The target was the uncharacterized protein YbdF from Escherichia coli O157:H7.

Target sequence: MDKQSLHETAKRLALELPFVELCWPFGPEFDVFKIGGKIFMLSSELRGVPFINLKSDPQKSLLNQQIYPSIKPGYHMNKKHWISVYPGEEISEALLRDLINDSWNLVVDGLAKRDQKRVRPG

Starting minibinder sequence: PSPEFLAELRKMQRILGSLIAILRRMYRERRRSGAENVSEEAKQYIEMAKSIVAGSAKDIIELIREQ

Folding the sequences together gives this model.
């Protein structure tokens, strides 16, 4: 996944998920993706290098950080529950889809049961 | 001060202003709805603003060091 594709690919993949809301509470340069009123993905940038922040299971986060150099602890976010995904050849669209889907599901798992049923088809 | 330095300061001011506005809105909505999750939602926005502001601060430091 190159620098120029990361944000657009992540945006497309996130918007394929049910009931996703895209907003800009901090301005148009920071896409914020929500489900049930809670953030599950955000787009950011450091010195011209794009990255995305995702919620992740702590055990899976540690494993992914060991396997993928471009996956790091959440940049100045709760490192136990957040990861940052940077551009890198090892970051395939399939991997990015899995990470985004995982984040969406983790956030949905934290919603009230009524809200979970509303946003999940099954 | 350079245009790049001033741009980063203005960005930090804007992000902090946006955070304050968001937190004030959440306080008003809590009063209306009695929402129990206001502190957790507020924490998410604070963490996001912290991440953005930290990035700007790091960019400023690197600008100084690279000169």
């Amino acid at each position: 996944m190159d620098k120029q594709s990361l944000h657009e690919t992540a945006k497309r993949l996130a918007l394929e998920l049910p009931f996703v809301e895209l907003c800009w509470p901090f301005g148009p340069e920071f896409d914020v993706f929500k489900i049930g009123g809670k953030i599950f993905m955000l787009s950011s940038e450091l010195r011209g290098v794009p990255f995305i922040n995702l919620k992740s299971d702590p055990q899976k986060s540690l494993l992914n950080q060991q396997i993928y150099p471009s996956i790091k602890p959440g940049y100045h976010m709760n490192k136990k529950h957040w990861i940052s995904v940077y551009p890198g050849e090892e970051i395939s669209e399939a991997l990015l889809r899995d990470l985004i889907n995982d984040s969406w599901n983790l956030v949905v798992d934290g919603l009230a049961k009524r809200d979970q049923k509303r946003v999940r088809p099954g | 001060p350079s245009p790049e330095f001033l741009a980063e300061l203005r960005k930090m001011q804007r992000i902090l202003g946006s955070l304050i506005a968001i937190l004030r809105r959440m306080y008003r909505e809590r009063r209306r709805s009695g929402a129990e999750n206001v502190s957790e939602e507020a924490k998410q926005y604070i963490e996001m603003a912290k991440s953005i502001v930290a990035g700007s601060a790091k960019d400023i430091i690197e600008l100084i060091r690279e000169q």

All structures and effects on binding were computed, and none was measured experimentally.

The first step, A54Y in binder helix 2, left predicted affinity about the same. Tyrosine lay against target H76 as alanine had, so the larger ring found no new partner. The starting design remained the template.

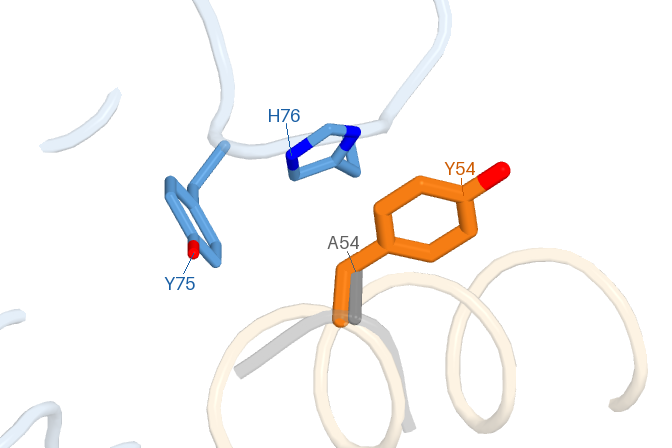
A54Y beside target Y75 and H76, with the old side chain gray, the new one orange and target residues blue. The close-ups each come from a single predicted structure, whose polar contacts are dashed; some don't hold up in repeat predictions, and the text doesn't count them.

I15L+S51G+S56T increased predicted affinity slightly and became the template. In helix 1, L15 kept isoleucine's nonpolar contacts with target F26 and F30. In helix 2, G51 gave up serine's hydrogen bond to the target Y75 backbone, and both G51 and T56 only grazed target H76. The binder also shifted, and its E4 formed a salt bridge with target R47. No single mutation could be credited.

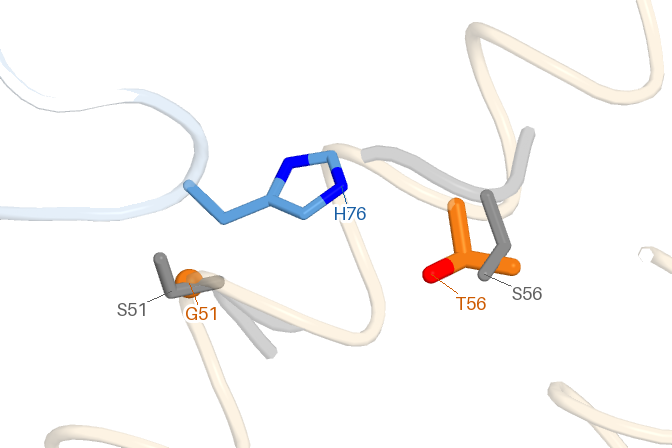
S51G and S56T near target H76, with the old binder superposed on the new pose.

Predicted affinity decreased with L15Y. Tyrosine hydrogen-bonded to target E29 and still met F30, but lost leucine's contact with F26, while binder K11 lost its packing against E29 and F30. A bulky, polar-tipped ring may fit this aromatic patch less well than an aliphatic side chain.

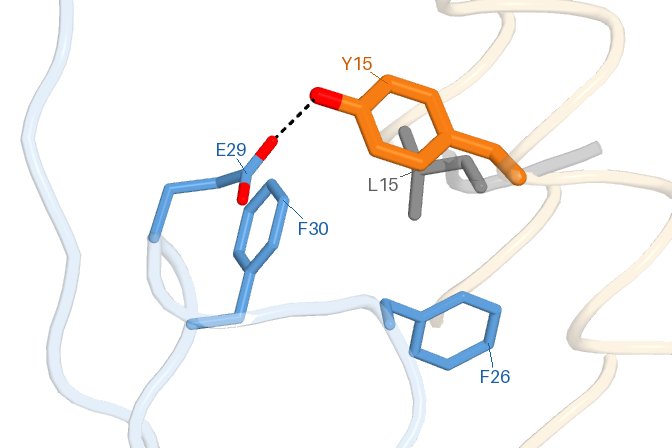
L15Y with target F26, E29 and F30.

L15F+E41W+I52L also lowered predicted affinity. In the template, binder L15 and I52 both touched target F26 and F30, and binder E41 formed a salt bridge with target K34, which tryptophan cannot make. The variant could not be placed reliably on the target, so the cause remained uncertain.

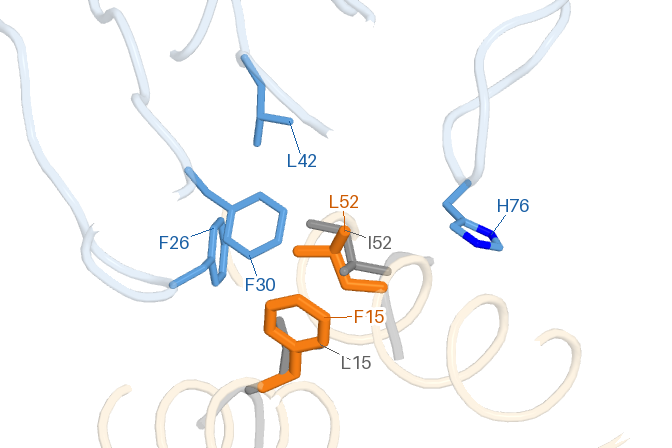
I52L and L15F with target F26, F30, L42 and H76.

M48I raised predicted affinity and was carried forward. Isoleucine in helix 2 met the same hydrophobic target residues as methionine: F26, I39, M77 and W82. Its branched, less flexible side chain may lose less freedom on burial there. Elsewhere, binder E41 reached target G37, and binder D59 gained a hydrogen bond to target H76.

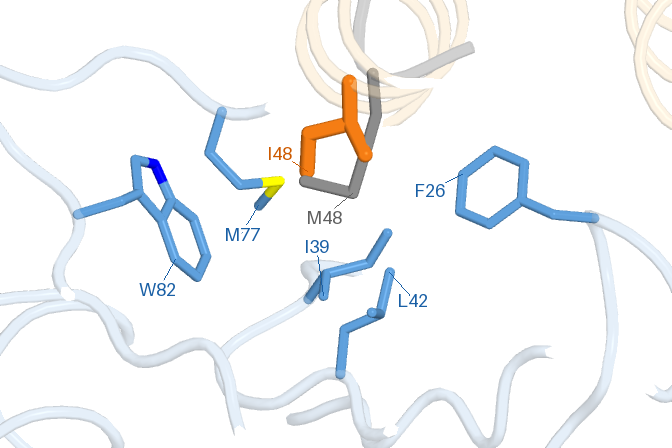
M48I among target F26, I39, L42, M77 and W82.

With Y45Q+I52R, predicted affinity fell. Binder Q45 retained tyrosine's contact with target F26 but not with P25. Binder R52 exchanged packing against target F26, F30 and H76 for hydrogen bonds to S44 and N53. These bonds probably did not repay the lost nonpolar contact, although the two mutations were not separated.

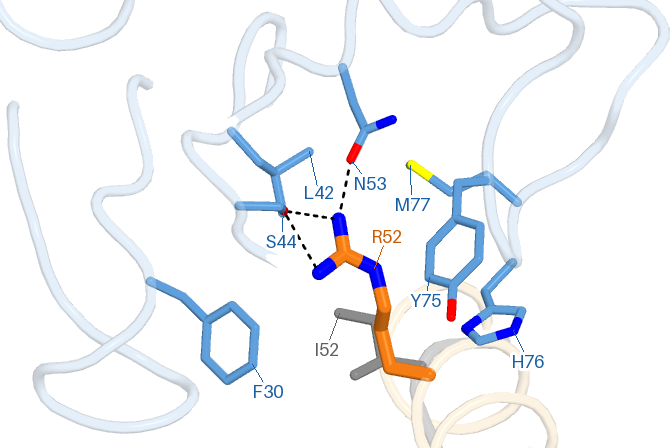
I52R with target F30, L42, S44, N53, Y75, H76 and M77.

The next step, L63W near the end of helix 2, decreased predicted affinity. Tryptophan rested on target R47 as leucine had, but hydrogen bonds from binder S18 to the target P25 backbone and from binder D59 to target H76 disappeared. Accommodating the large ring may have disturbed the fit elsewhere.

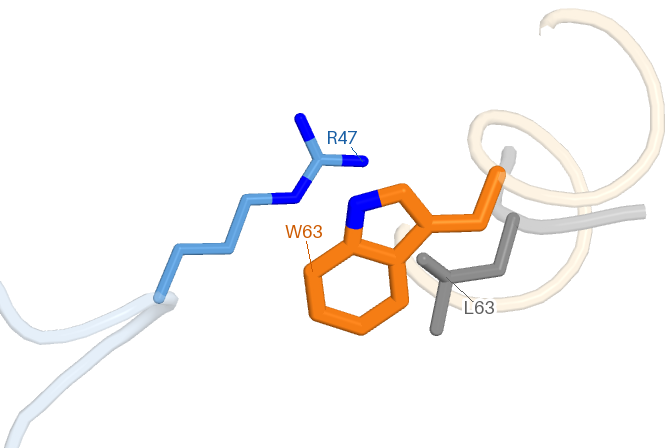
L63W beside target R47.

L15V+G55H+L63E reduced predicted affinity. The shorter V15 reached target F30 but no longer F26, and E63 lost leucine's contact with target R47 without forming a steady salt bridge. H55 added packing against target Y75 and H76 and a hydrogen bond to the latter. These gains apparently did not offset the losses, which included the contact of binder I48 with target I39.

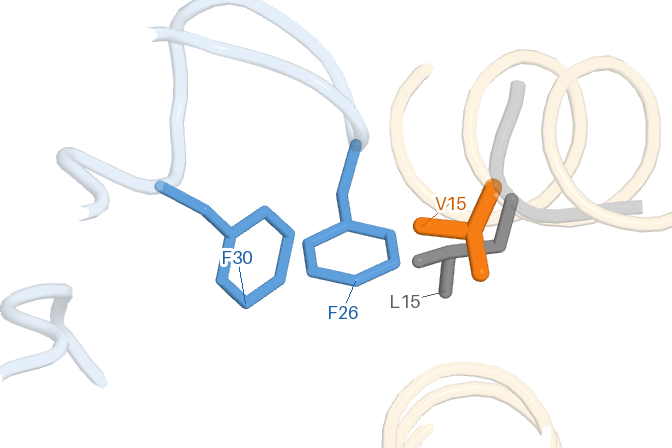
L15V with target F26 and F30.

Predicted affinity dropped with E41S+Q44M in helix 2. Serine hydrogen-bonded to the backbone of target G37, which glutamate had only touched. Methionine preserved packing against target K38 and I39 but lacked glutamine's hydrogen bond to the I39 backbone. An amide may suit that strand better, although either mutation could have been responsible.

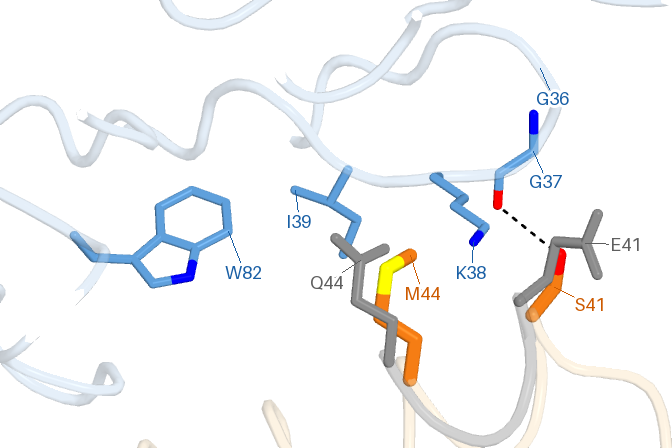
Q44M and E41S with target G36, G37, K38, I39 and W82.

I52V brought a decrease in predicted affinity. Valine kept contact with target F30 and H76, and its backbone hydrogen-bonded to that of H76, but neither it nor binder A49 reached target F26 any longer. One carbon smaller than isoleucine, it seemed too short to span both phenylalanines.

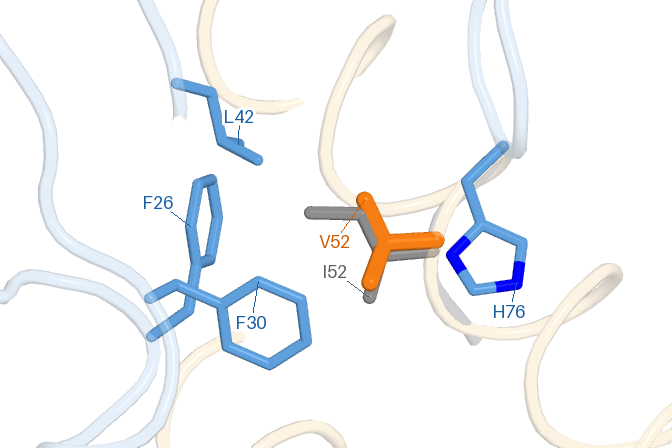
I52V with target F26, F30, L42 and H76.

S18D+T56D+D59F decreased predicted affinity sharply. In the template, binder S18 hydrogen-bonded to the target P25 backbone, binder T56 grazed target H76, and binder D59 hydrogen-bonded to target Y75 and H76. Phenylalanine cannot make those side-chain bonds, and charged aspartate cannot replace serine as a donor. These explanations were tentative, because the model gave no dependable binding arrangement.

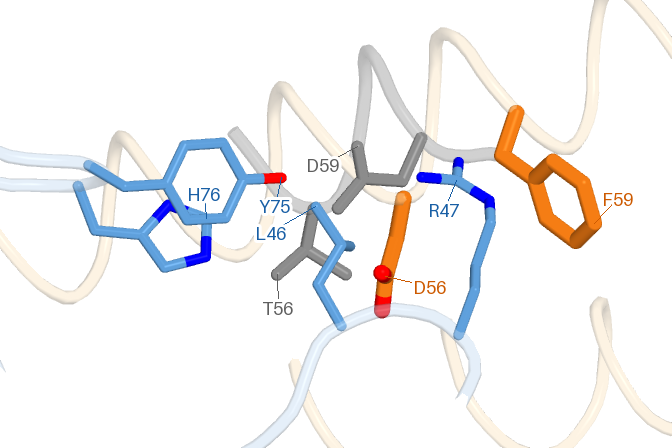
D59F and T56D with target L46, R47, Y75 and H76.

Q13L in helix 1 lowered predicted affinity. Neither side chain made lasting contact with the target. Binder E40 gained a salt bridge with target K38 and binder D59 lost its bond to target H76, but these distant changes did not clearly explain the result.

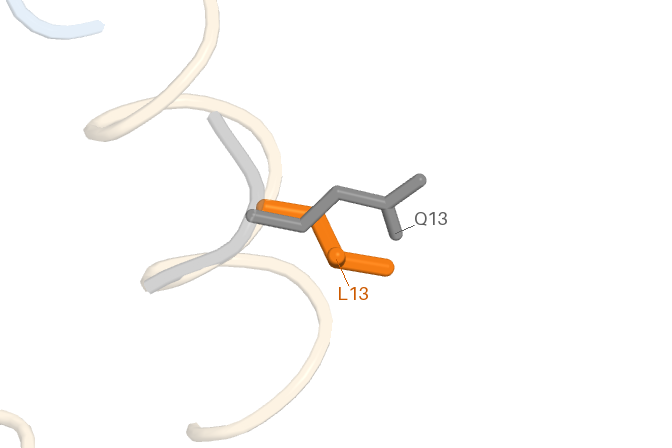
Q13L, with no target residue close enough to be drawn.

After G55S, predicted affinity was essentially unchanged, and the template kept glycine. Where glycine had only brushed target H76, serine contacted Y75 and H76 and hydrogen-bonded to the histidine. Binder D59 lost its own bond to that histidine and binder L15 lost contact with target F30, so gains and losses may have cancelled.

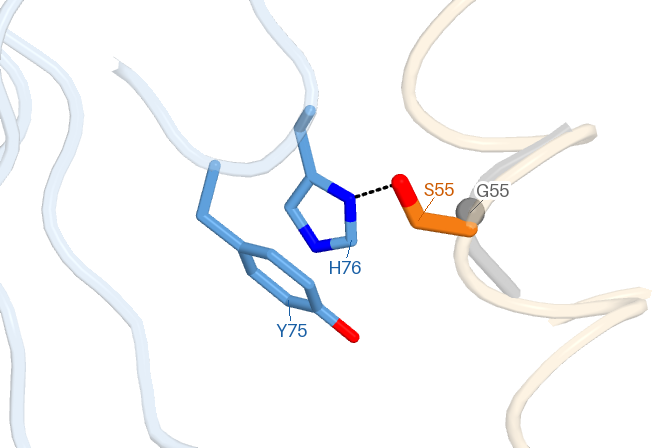
G55S beside target Y75 and H76.

On its own, I52L increased predicted affinity and entered the template. Leucine touched target F26, F30 and H76 just as isoleucine had, so the partners alone did not explain the gain. Branching farther from the backbone may fit the rings better while keeping the reach that valine lacked, and it generally favors a helix. The earlier decrease with L15F+E41W+I52L therefore probably arose from the other mutations, although the template had since changed.

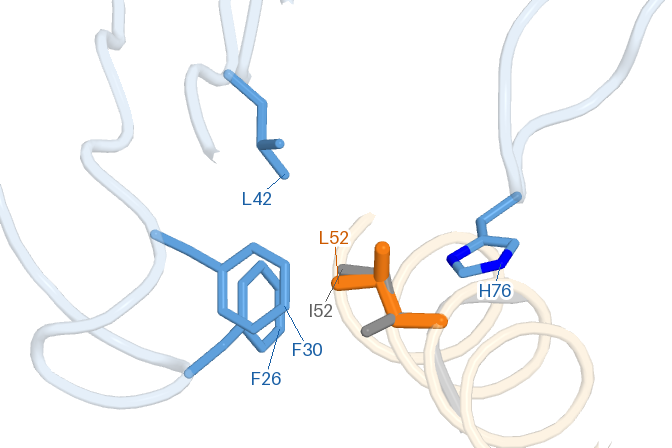
I52L with target F26, F30, L42 and H76.

E40D made little difference to predicted affinity and was not retained. Both acidic side chains only skimmed target K38, consistent with a peripheral helix 2 position where length mattered little.

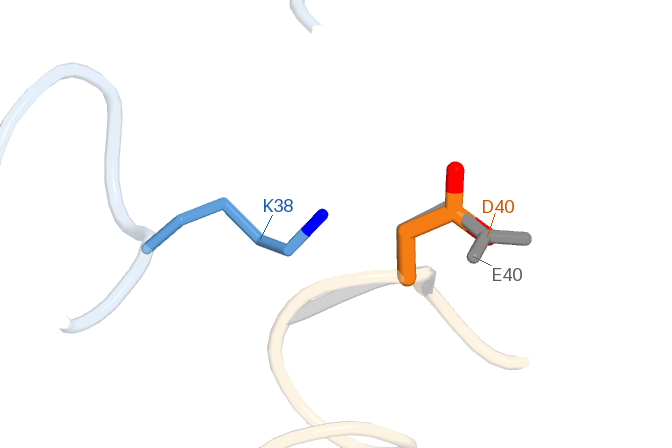
E40D near target K38.

M12Q+R30E produced a large increase in predicted affinity and became the template. Neither helix 1 position had steadily contacted the target; afterward, Q12 just reached target L46 and E30 still had no steady partner. Binder K11 gained a salt bridge with target E45, binder L15 added contact with target E29, and binder E8 moved from target L46 to R47, which lost its salt bridge with binder E4. The effect may have been indirect, through the seating of helix 1 or overall charge, and could not be assigned to either mutation.

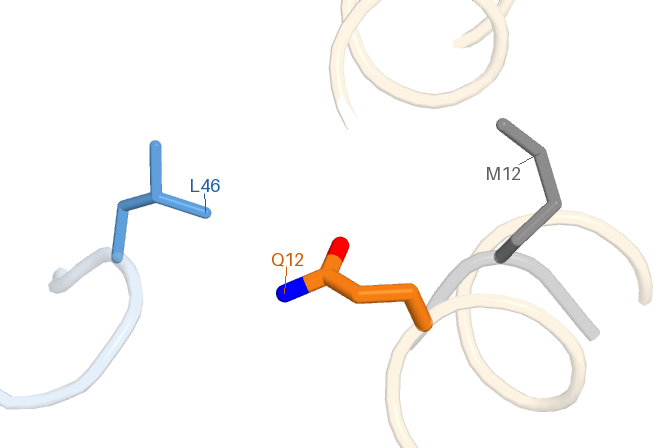
M12Q near target L46, with the old binder superposed on the new pose.

The best design overall carried M12Q+I15L+R30E+M48I+S51G+I52L+S56T. Its predicted affinity was far higher than that of the start, and its interface was modeled with confidence.

Final sequence: PSPEFLAELRKQQRLLGSLIAILRRMYREERRSGAENVSEEAKQYIEIAKGLVAGTAKDIIELIREQ

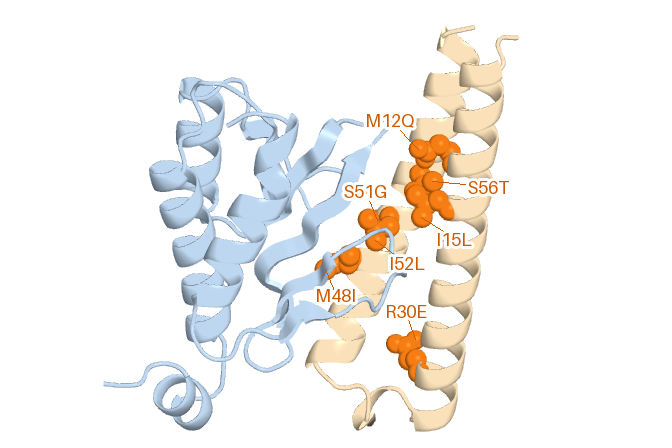
The final complex, with the target pale blue, the binder pale orange and side chains that differ from the start as orange spheres.

The predictions favored a binder that covered target F26 and F30 and the neighboring I39 and M77 with medium-sized aliphatic side chains. Isoleucine at binder position 48 and leucine at 52 had the clearest support, while binder L15, L19, I22, M26 and A49 completed the patch. Around it, the favored design placed polar groups against matching partners: binder E41 and Y45 with target K34, the binder Q44 amide with the target I39 backbone, and binder D59 with target Y75 and H76. Binder K11 and E66 added salt bridges to target E45 and R47, respectively, and glutamine at binder position 12 with glutamate at 30 was favored as a pair.

The predictions disfavored tyrosine at binder position 15, tryptophan at 63, leucine at 13 and shortening position 52 to valine. They also disfavored combinations that put a charge at 52 or replaced the polar groups at 41, 44 or 59. New hydrogen bonds did not raise predicted affinity when they came at the expense of packing against target F26.